Scientist: The target is a carrier domain-containing protein from Actinomycetes: MMSAQSPEAIIQAHWCDVLGVEEALPEDGFFELGGHSLLAIELLERIESELGIEIPADVLFVEGTLSAVLNAAGKAMAQ

The starting antibody Fv, with its heavy chain (HC) and light chain (LC) each numbered sequentially, is: VH: EVQLVESGGGLVQPGKSLKLSCEASGFTFSTFGMHWVRQAPGRGLESVAYISGSSSNIKYADAVKGRFTVSRDNAKNLLFLQMNILKSEDTAMYYCARFQLNNDYWGQGTMVTVSS VL: DIQMTQSPSSLPASLGDRVTINCQASQDIGNALNWYQQKPGKAPKLLIYYASFLQDGVPSRFSGSGSGRDSSFTISSLESEDIGSYYCQQHKSSLFTFGPGTKLEIK

This is the structural model for those sequences.
Amino acid sequence: MMSAQSPEAIIQAHWCDVLGVEEALPEDGFFELGGHSLLAIELLERIESELGIEIPADVLFVEGTLSAVLNAAGKAMAQ
Amino acid sequence: EVQLVESGGGLVQPGKSLKLSCEASGFTFSTFGMHWVRQAPGRGLESVAYISGSSSNIKYADAVKGRFTVSRDNAKNLLFLQMNILKSEDTAMYYCARFQLNNDYWGQGTMVTVSS
Amino acid sequence: DIQMTQSPSSLPASLGDRVTINCQASQDIGNALNWYQQKPGKAPKLLIYYASFLQDGVPSRFSGSGSGRDSSFTISSLESEDIGSYYCQQHKSSLFTFGPGTKLEIK
Repeated sequence: MMSAQSPEAIIQAHWCDVLGVEEALPEDGFFELGGHSLLAIELLERIESELGIEIPADVLFVEGTLSAVLNAAGKAMAQ
Repeated sequence: EVQLVESGGGLVQPGKSLKLSCEASGFTFSTFGMHWVRQAPGRGLESVAYISGSSSNIKYADAVKGRFTVSRDNAKNLLFLQMNILKSEDTAMYYCARFQLNNDYWGQGTMVTVSS
Repeated sequence: DIQMTQSPSSLPASLGDRVTINCQASQDIGNALNWYQQKPGKAPKLLIYYASFLQDGVPSRFSGSGSGRDSSFTISSLESEDIGSYYCQQHKSSLFTFGPGTKLEIK
């Protein structure tokens, strides 16, 4: 079970749950793993609800990788 | 340190308007969604409104939809709650809050009393 | 809005009792549920997050469990400092909702 203590672990858990996959690697692509726009919106809403930060939609729709999401979240929280 | 300070509460007659403010400091205000939560005297907690960092996602409790407007000024680190058509049931302590996992920050609250 | 209910609304108990408070959500919230304690005149204090994780500085006699629609909160042995009101709160949606509260009193 992923720890609820770190923001990265929270994001990874929601990524896996939304996509229905068992693990999350930084280079994984959201849409290549079967994601679509409704699931992308759900993932971003979950992150916002849990972490209190807004991830710009183009992080997923343009870049699309887990590492891009993690980097965007890290920048928002470090600010 | 994170600080949230509400202001603008007071005594107001039913049907009138009041605008609450919350000044934020100690964090990058524009990146965090903000919440208004109220508590009527002797009653439980009730979420009122949510606004995302960019203001692109705004949500209201059913009880205040159409009467209250949440907004923010990220350049000034200010969160607002415009309360129109106030009713006696809106009487409560109003808190601004930032929630992040287990890191909850609450202001001291500002009291709104709606009475003839 | 995701509606939350709690039972009981009032809970008289004796020191040393095991007390349990239940919470139900109107829809599946997974484990996106917190428990708060509130003393009169004070801001709420987070005790349990993600249904079962204990907040730092909170005594181990407090615990939580559950997922989906049903969650519970337990104090294994009631102490006098535990008197107050307890609220569950869902965080599945960015508009959080709270349960109506449970007032815990010494009988």

Colleague: All structures and outcomes here are computed predictions, with no binding measurements behind them.

Scientist: What do HC S52→D and HC S54→L do in the first round?

Colleague: The modelled interface deteriorates sharply. Both serines hydrogen-bond to target E54, and the variant cannot be placed reliably. Aspartate probably repels that glutamate, while leucine has no hydroxyl to offer it. The starting design remains our template, the best design so far.

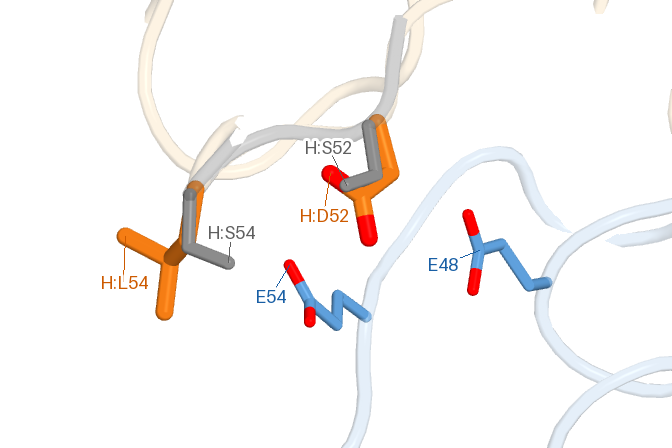
HC S52→D and S54→L near target E48 and E54, overlaid on the earlier pose, with old side chains gray, new ones orange and target residues blue. Only one of the repeated predictions is pictured each time, with dashes for its possible hydrogen bonds; a bond that most other predictions lack is treated as absent in the text.

Scientist: What about HC T28→Q with LC S93→Q?

Colleague: The modelled interface is essentially unchanged. HC T28 hydrogen-bonds to the backbone of target Q79, and the LC S93 backbone to target S49. The glutamines only graze the target, so those bonds look dispensable. Neither mutation is kept.

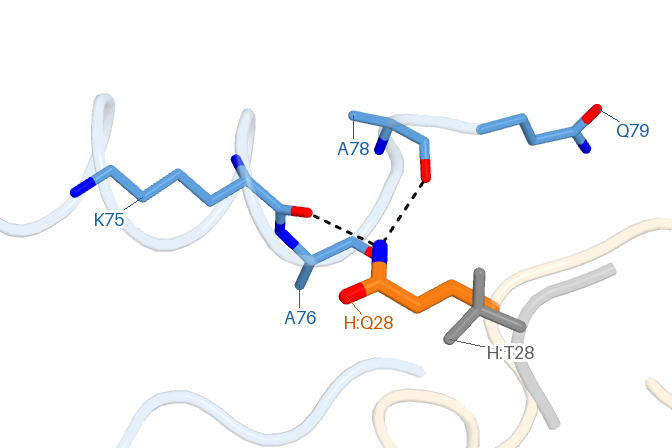
HC T28→Q with target K75, A76, A78 and Q79.

Scientist: And HC T31→I with HC S52→K?

Colleague: The modelled interface deteriorates badly. The mutations remove hydroxyls that bond to target E54 and the backbone of target A76, and no dependable pose emerges. Lysine complements glutamate in charge but may be too long here, though the isoleucine could also be responsible.

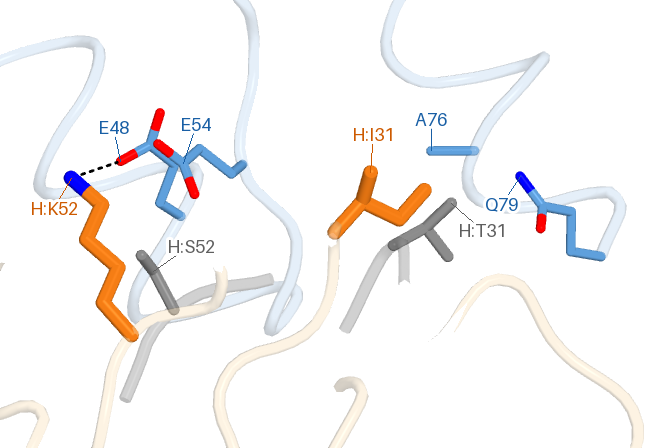
HC T31→I and S52→K with target E48, E54, A76 and Q79.

Scientist: How do LC F53→M and LC H91→S fare?

Colleague: The modelled interface improves, and this becomes the template. LC F53 rests on target A4, whereas methionine just brushes target Q5. LC S91 keeps the histidine's hydrogen bond to target E50 with less bulk. LC Y50 loses its bond to that glutamate, but LC K92 gains a salt bridge to target E42 and HC S52 settles against target E54. The serine may allow better seating, but neither mutation is tested alone.

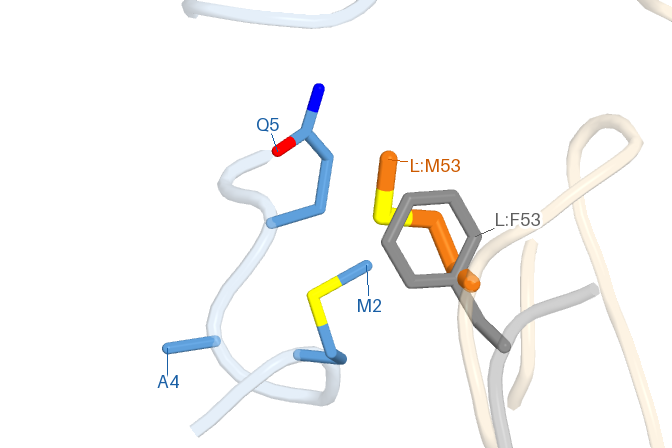
LC F53→M with target M2, A4 and Q5.

Scientist: What follows from LC Y50→T and LC L54→F?

Colleague: The modelled interface deteriorates. The tyrosine lies against target I10, H14 and E50, while threonine scarcely reaches the target, and LC S91 loses its bond to target E50. LC position 54 makes no lasting contact either way, so the missing tyrosine ring is the likelier cause.

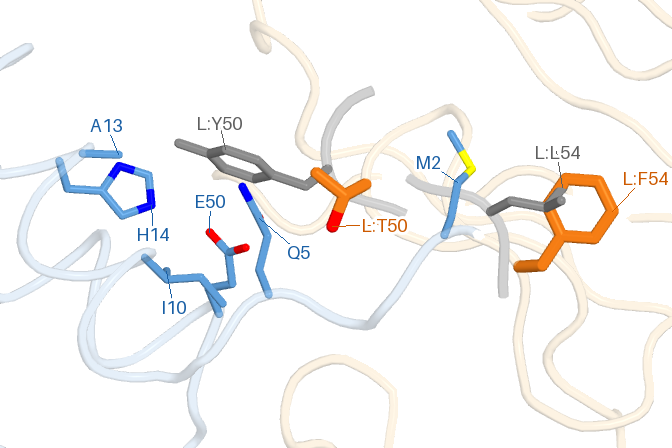
LC Y50→T and L54→F with target Q5, I10, H14 and E50.

Scientist: And LC S94→D with LC F96→I?

Colleague: Here the modelled interface deteriorates greatly. LC S94 hydrogen-bonds to target E45 and S49, whereas aspartate puts a negative charge beside target E45 and E48. Isoleucine also loses the phenylalanine's contact with target S49. Repulsion and lost packing may both contribute.

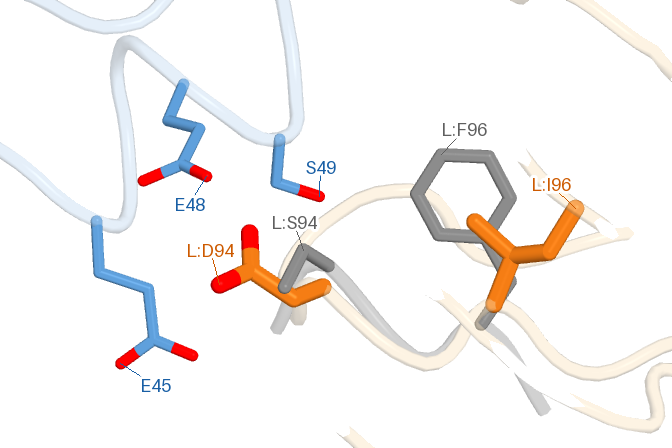
LC S94→D and F96→I with target E45, E48 and S49.

Scientist: What happens with LC M53→Y and LC K92→F?

Colleague: The modelled interface improves, so both mutations enter the template. Where methionine only skims target Q5, tyrosine hydrogen-bonds to it and contacts target M2 and A4. LC Y49 gains a bond to the target Q5 backbone. LC F92 gives up the salt bridge to target E42, but lies against target R46, where lysine brought two positive charges together. These gains seem to outweigh that loss and the bonds to target E45 lost by HC K59 and LC S94.

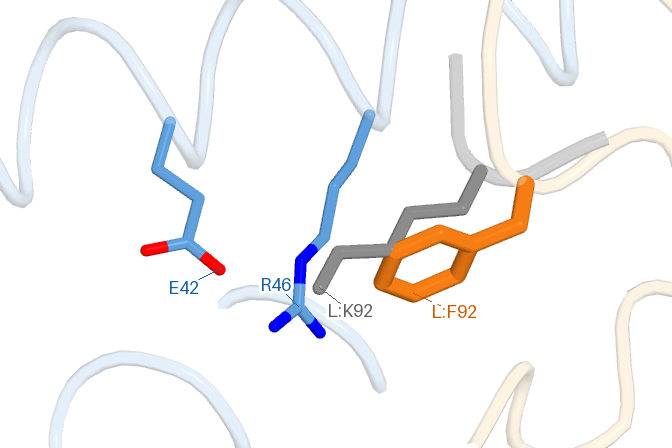
LC K92→F with target E42 and R46.

Scientist: How about HC F99→P with LC F92→K?

Colleague: That pair makes the modelled interface deteriorate. Lysine loses the packing against target R46. HC F99 only grazes target L51 and G52, but proline may distort its loop, since HC Q100 and L101 lose hydrogen bonds to the target backbone.

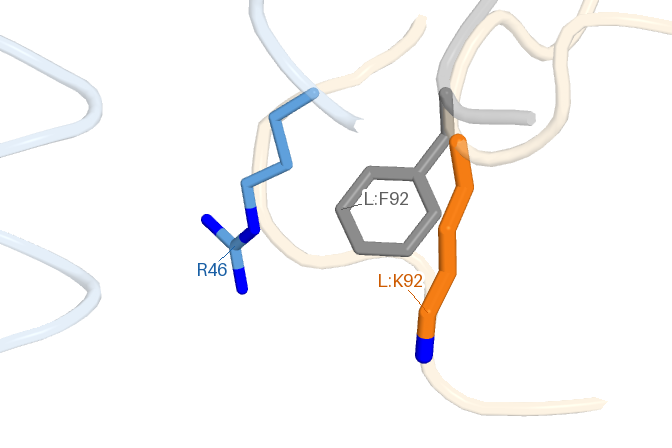
LC F92→K with target R46.

Scientist: What comes of HC Q100→A and LC A32→S?

Colleague: The modelled interface improves, giving a new template. LC S32 turns a glancing contact with target E50 into a hydrogen bond. HC A100 gives up glutamine's bond to the target L51 backbone and most of its packing, yet HC L101 now reaches target P7 and HC T31 rests on target A76. The added hydroxyl, the reduced bulk or both could explain the gain.

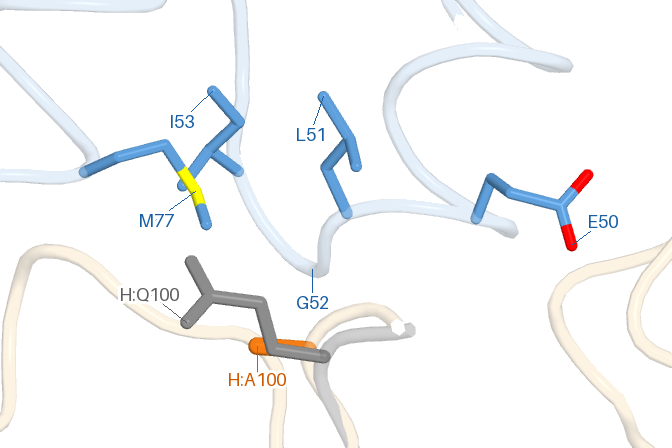
HC Q100→A with target E50, L51, G52 and M77.

Scientist: And HC A100→I with HC L101→R?

Colleague: The modelled interface deteriorates steeply, which the contacts don't readily explain. Isoleucine adds packing against target L51, and arginine keeps leucine's contacts with target P7, I10 and L51 while bonding to the target Q5 backbone. LC Y50 does lose target I10. Burying a charge in this nonpolar patch may be the cost.

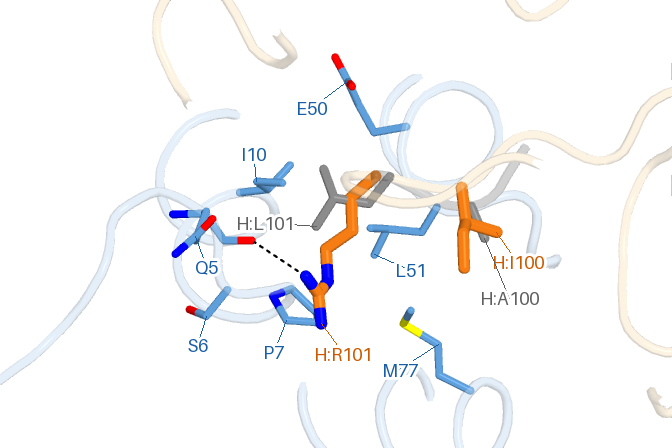
HC A100→I and L101→R with target Q5, P7, I10 and L51.

Scientist: What do HC D104→H and LC S94→T change?

Colleague: The modelled interface holds about level, and the template stays. Neither residue at HC position 104 has a steady target contact. Threonine loses serine's backbone bond to target S49 but sits against target E48 and S49, suggesting that another small, neutral side chain is tolerated.

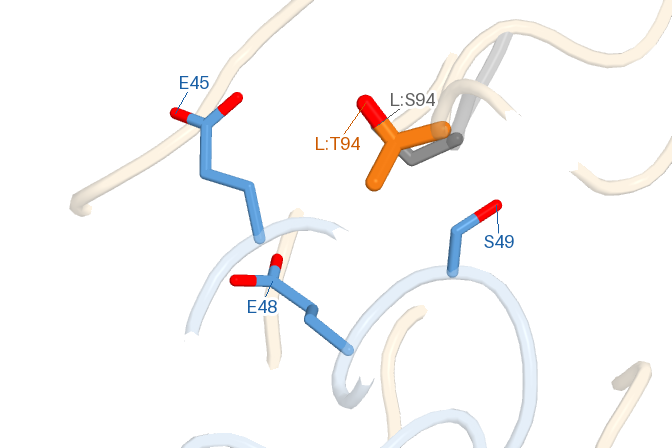
LC S94→T with target E45, E48 and S49.

Scientist: How does a round with LC Y49→L and LC Y53→R go?

Colleague: The modelled interface deteriorates markedly. Both tyrosines hydrogen-bond to target Q5, including the framework residue LC Y49. Their replacements contact target I10 instead, and LC Y50 shifts from target E50 toward H14 and D17. The two rings probably help hold the target's N-terminal segment in place.

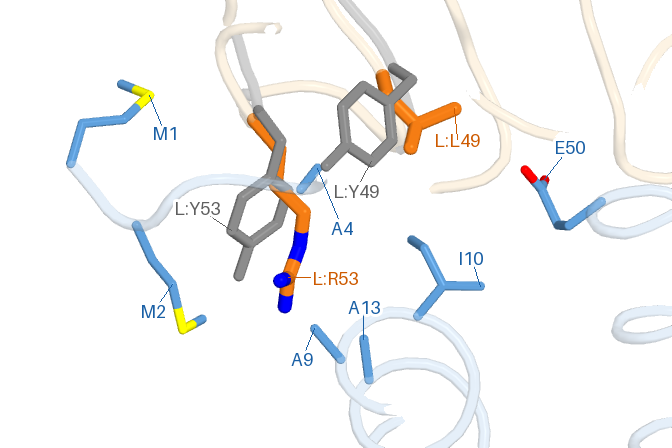
LC Y49→L and Y53→R with target A4, I10 and E50, the old binder overlaid on the new pose.

Scientist: What about HC G33→Q with LC S32→L?

Colleague: The modelled interface deteriorates severely, leaving no trustworthy pose. In the template, HC G33 bonds backbone to backbone with target G52, an approach that may leave little room for a side chain. Leucine also cannot replace serine's hydrogen bond to target E50.

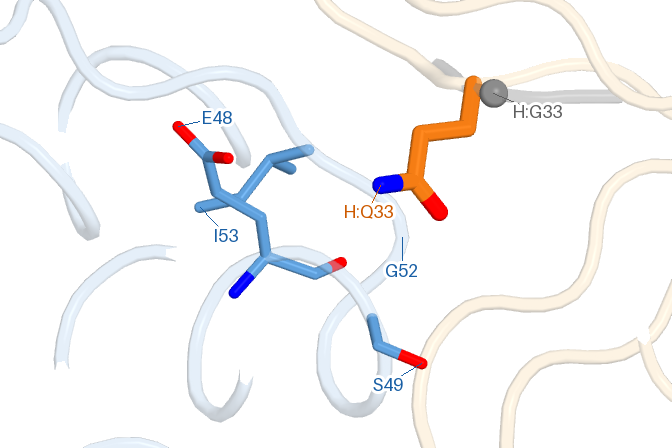
HC G33→Q with target E48, S49, G52 and I53.

Scientist: And HC G33→N with HC S54→P?

Colleague: Again the modelled interface deteriorates sharply. Asparagine keeps glycine's backbone bond and adds bonds to target G52 and I53. Proline, lacking both a hydroxyl and a backbone NH, loses serine's two bonds to target E54, and packing against target E48 and P7 disappears elsewhere. Lost bonds or crowding may outweigh the new contacts.

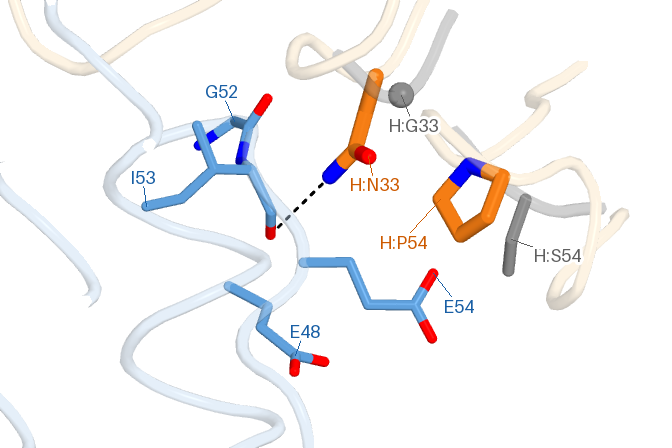
HC G33→N and S54→P with target E48, G52, I53 and E54.

Scientist: What is the effect of HC S56→I and HC L101→G?

Colleague: The modelled interface deteriorates. Isoleucine drops serine's hydrogen bond to target E54. Glycine retains the backbone bond to target E50 but loses leucine's packing against target P7, I10 and L51, and LC Y53 lets go of target S3 and Q5. Either mutation could be costly.

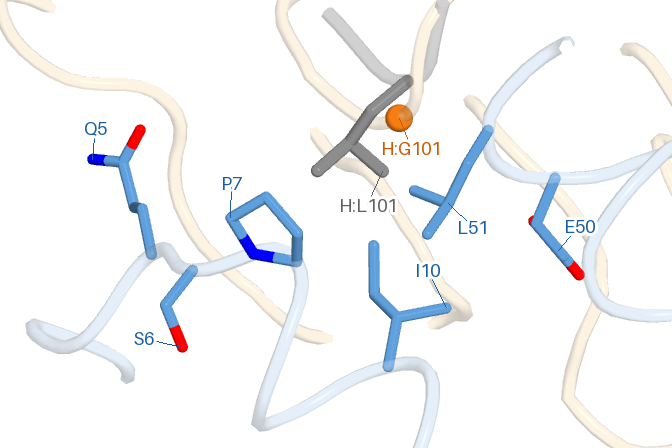
HC L101→G with target P7, I10, E50 and L51.

Scientist: How do HC A100→W and LC S91→Y turn out?

Colleague: With these, the modelled interface deteriorates greatly, and the placement becomes uncertain. The alanine lightly touches target E50, L51, G52 and M77, and the serine bonds to target E50. Two large rings probably overfill that space.

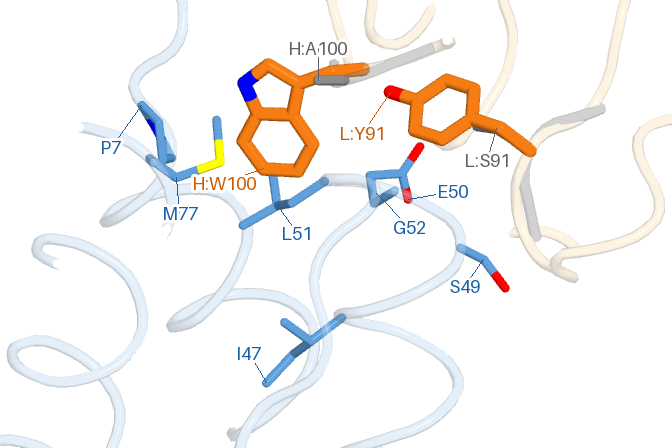
HC A100→W and LC S91→Y with target E50, L51, G52 and M77, overlaid on the earlier pose.

Scientist: And HC G33→R with HC A100→G?

Colleague: The modelled interface deteriorates heavily, with no reliable pose from which to read contacts. Arginine may block the backbone pairing with target G52, while glycine at HC position 100 removes alanine's light contacts and may loosen the loop.

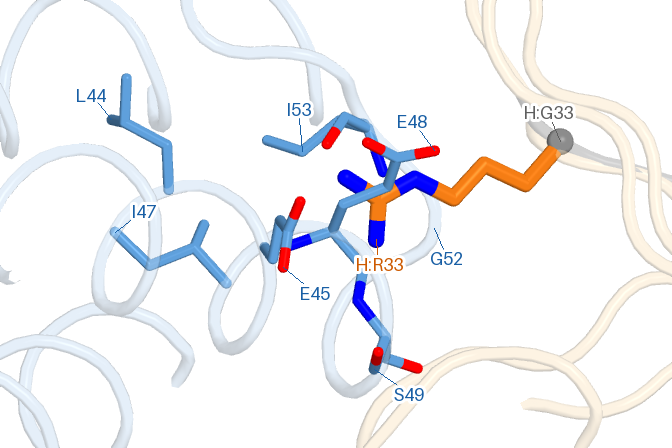
HC G33→R with target E48, S49, G52 and I53, overlaid on the earlier pose.

Scientist: What about LC F92→N with LC S94→P?

Colleague: The modelled interface deteriorates by a wide margin. Asparagine keeps the backbone bond to target S49 but loses the ring's contact with target R46. Proline loses serine's backbone bond to target S49 and hardly touches it. New bonds from HC T31 to target E54 and A76 apparently cannot compensate.

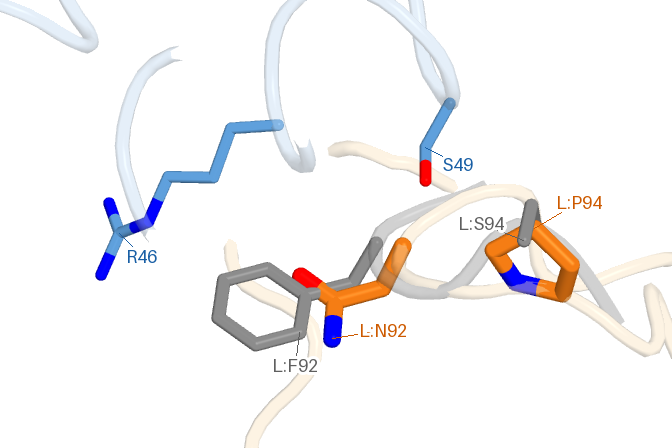
LC F92→N and S94→P with target R46 and S49.

Scientist: Which design is best overall?

Colleague: The template from round nine, carrying HC Q100→A and LC A32→S, F53→Y, H91→S and K92→F. Its modelled interface is greatly improved over the start and is predicted with confidence. Its sequence is: VH: EVQLVESGGGLVQPGKSLKLSCEASGFTFSTFGMHWVRQAPGRGLESVAYISGSSSNIKYADAVKGRFTVSRDNAKNLLFLQMNILKSEDTAMYYCARFALNNDYWGQGTMVTVSS VL: DIQMTQSPSSLPASLGDRVTINCQASQDIGNSLNWYQQKPGKAPKLLIYYASYLQDGVPSRFSGSGSGRDSSFTISSLESEDIGSYYCQQSFSSLFTFGPGTKLEIK

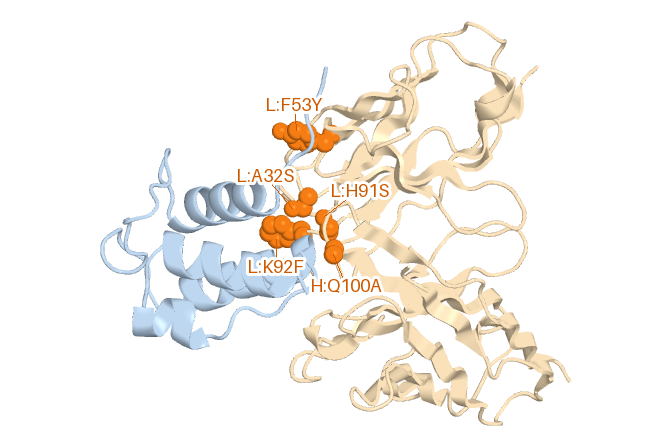
The final complex, with the target pale blue, the binder pale orange and side chains that differ from the start as orange spheres.

Scientist: So what does this target want from a binder?

Colleague: The mutations come in pairs, so individual preferences are inferences. The predictions favor small hydroxyl side chains around two glutamates: HC S52, S54 and S56 at target E54, and LC S32 and S91 at target E50. HC Y50 and N57 add hydrogen bonds to target E48.

They also favor nonpolar HC L101 against target P7, I10 and L51, and aromatic rings nearby: LC Y49 and Y53 at target Q5, LC Y50 over target I10, and LC F92 against target R46. Near target G52, they prefer glycine at HC position 33 and alanine at HC position 100, while serine or threonine suits LC position 94.

They disfavor bulk at those close approaches, acidic residues beside the target's glutamates, positive charge beside target R46 or in the nonpolar patch, and proline in the contacting loops.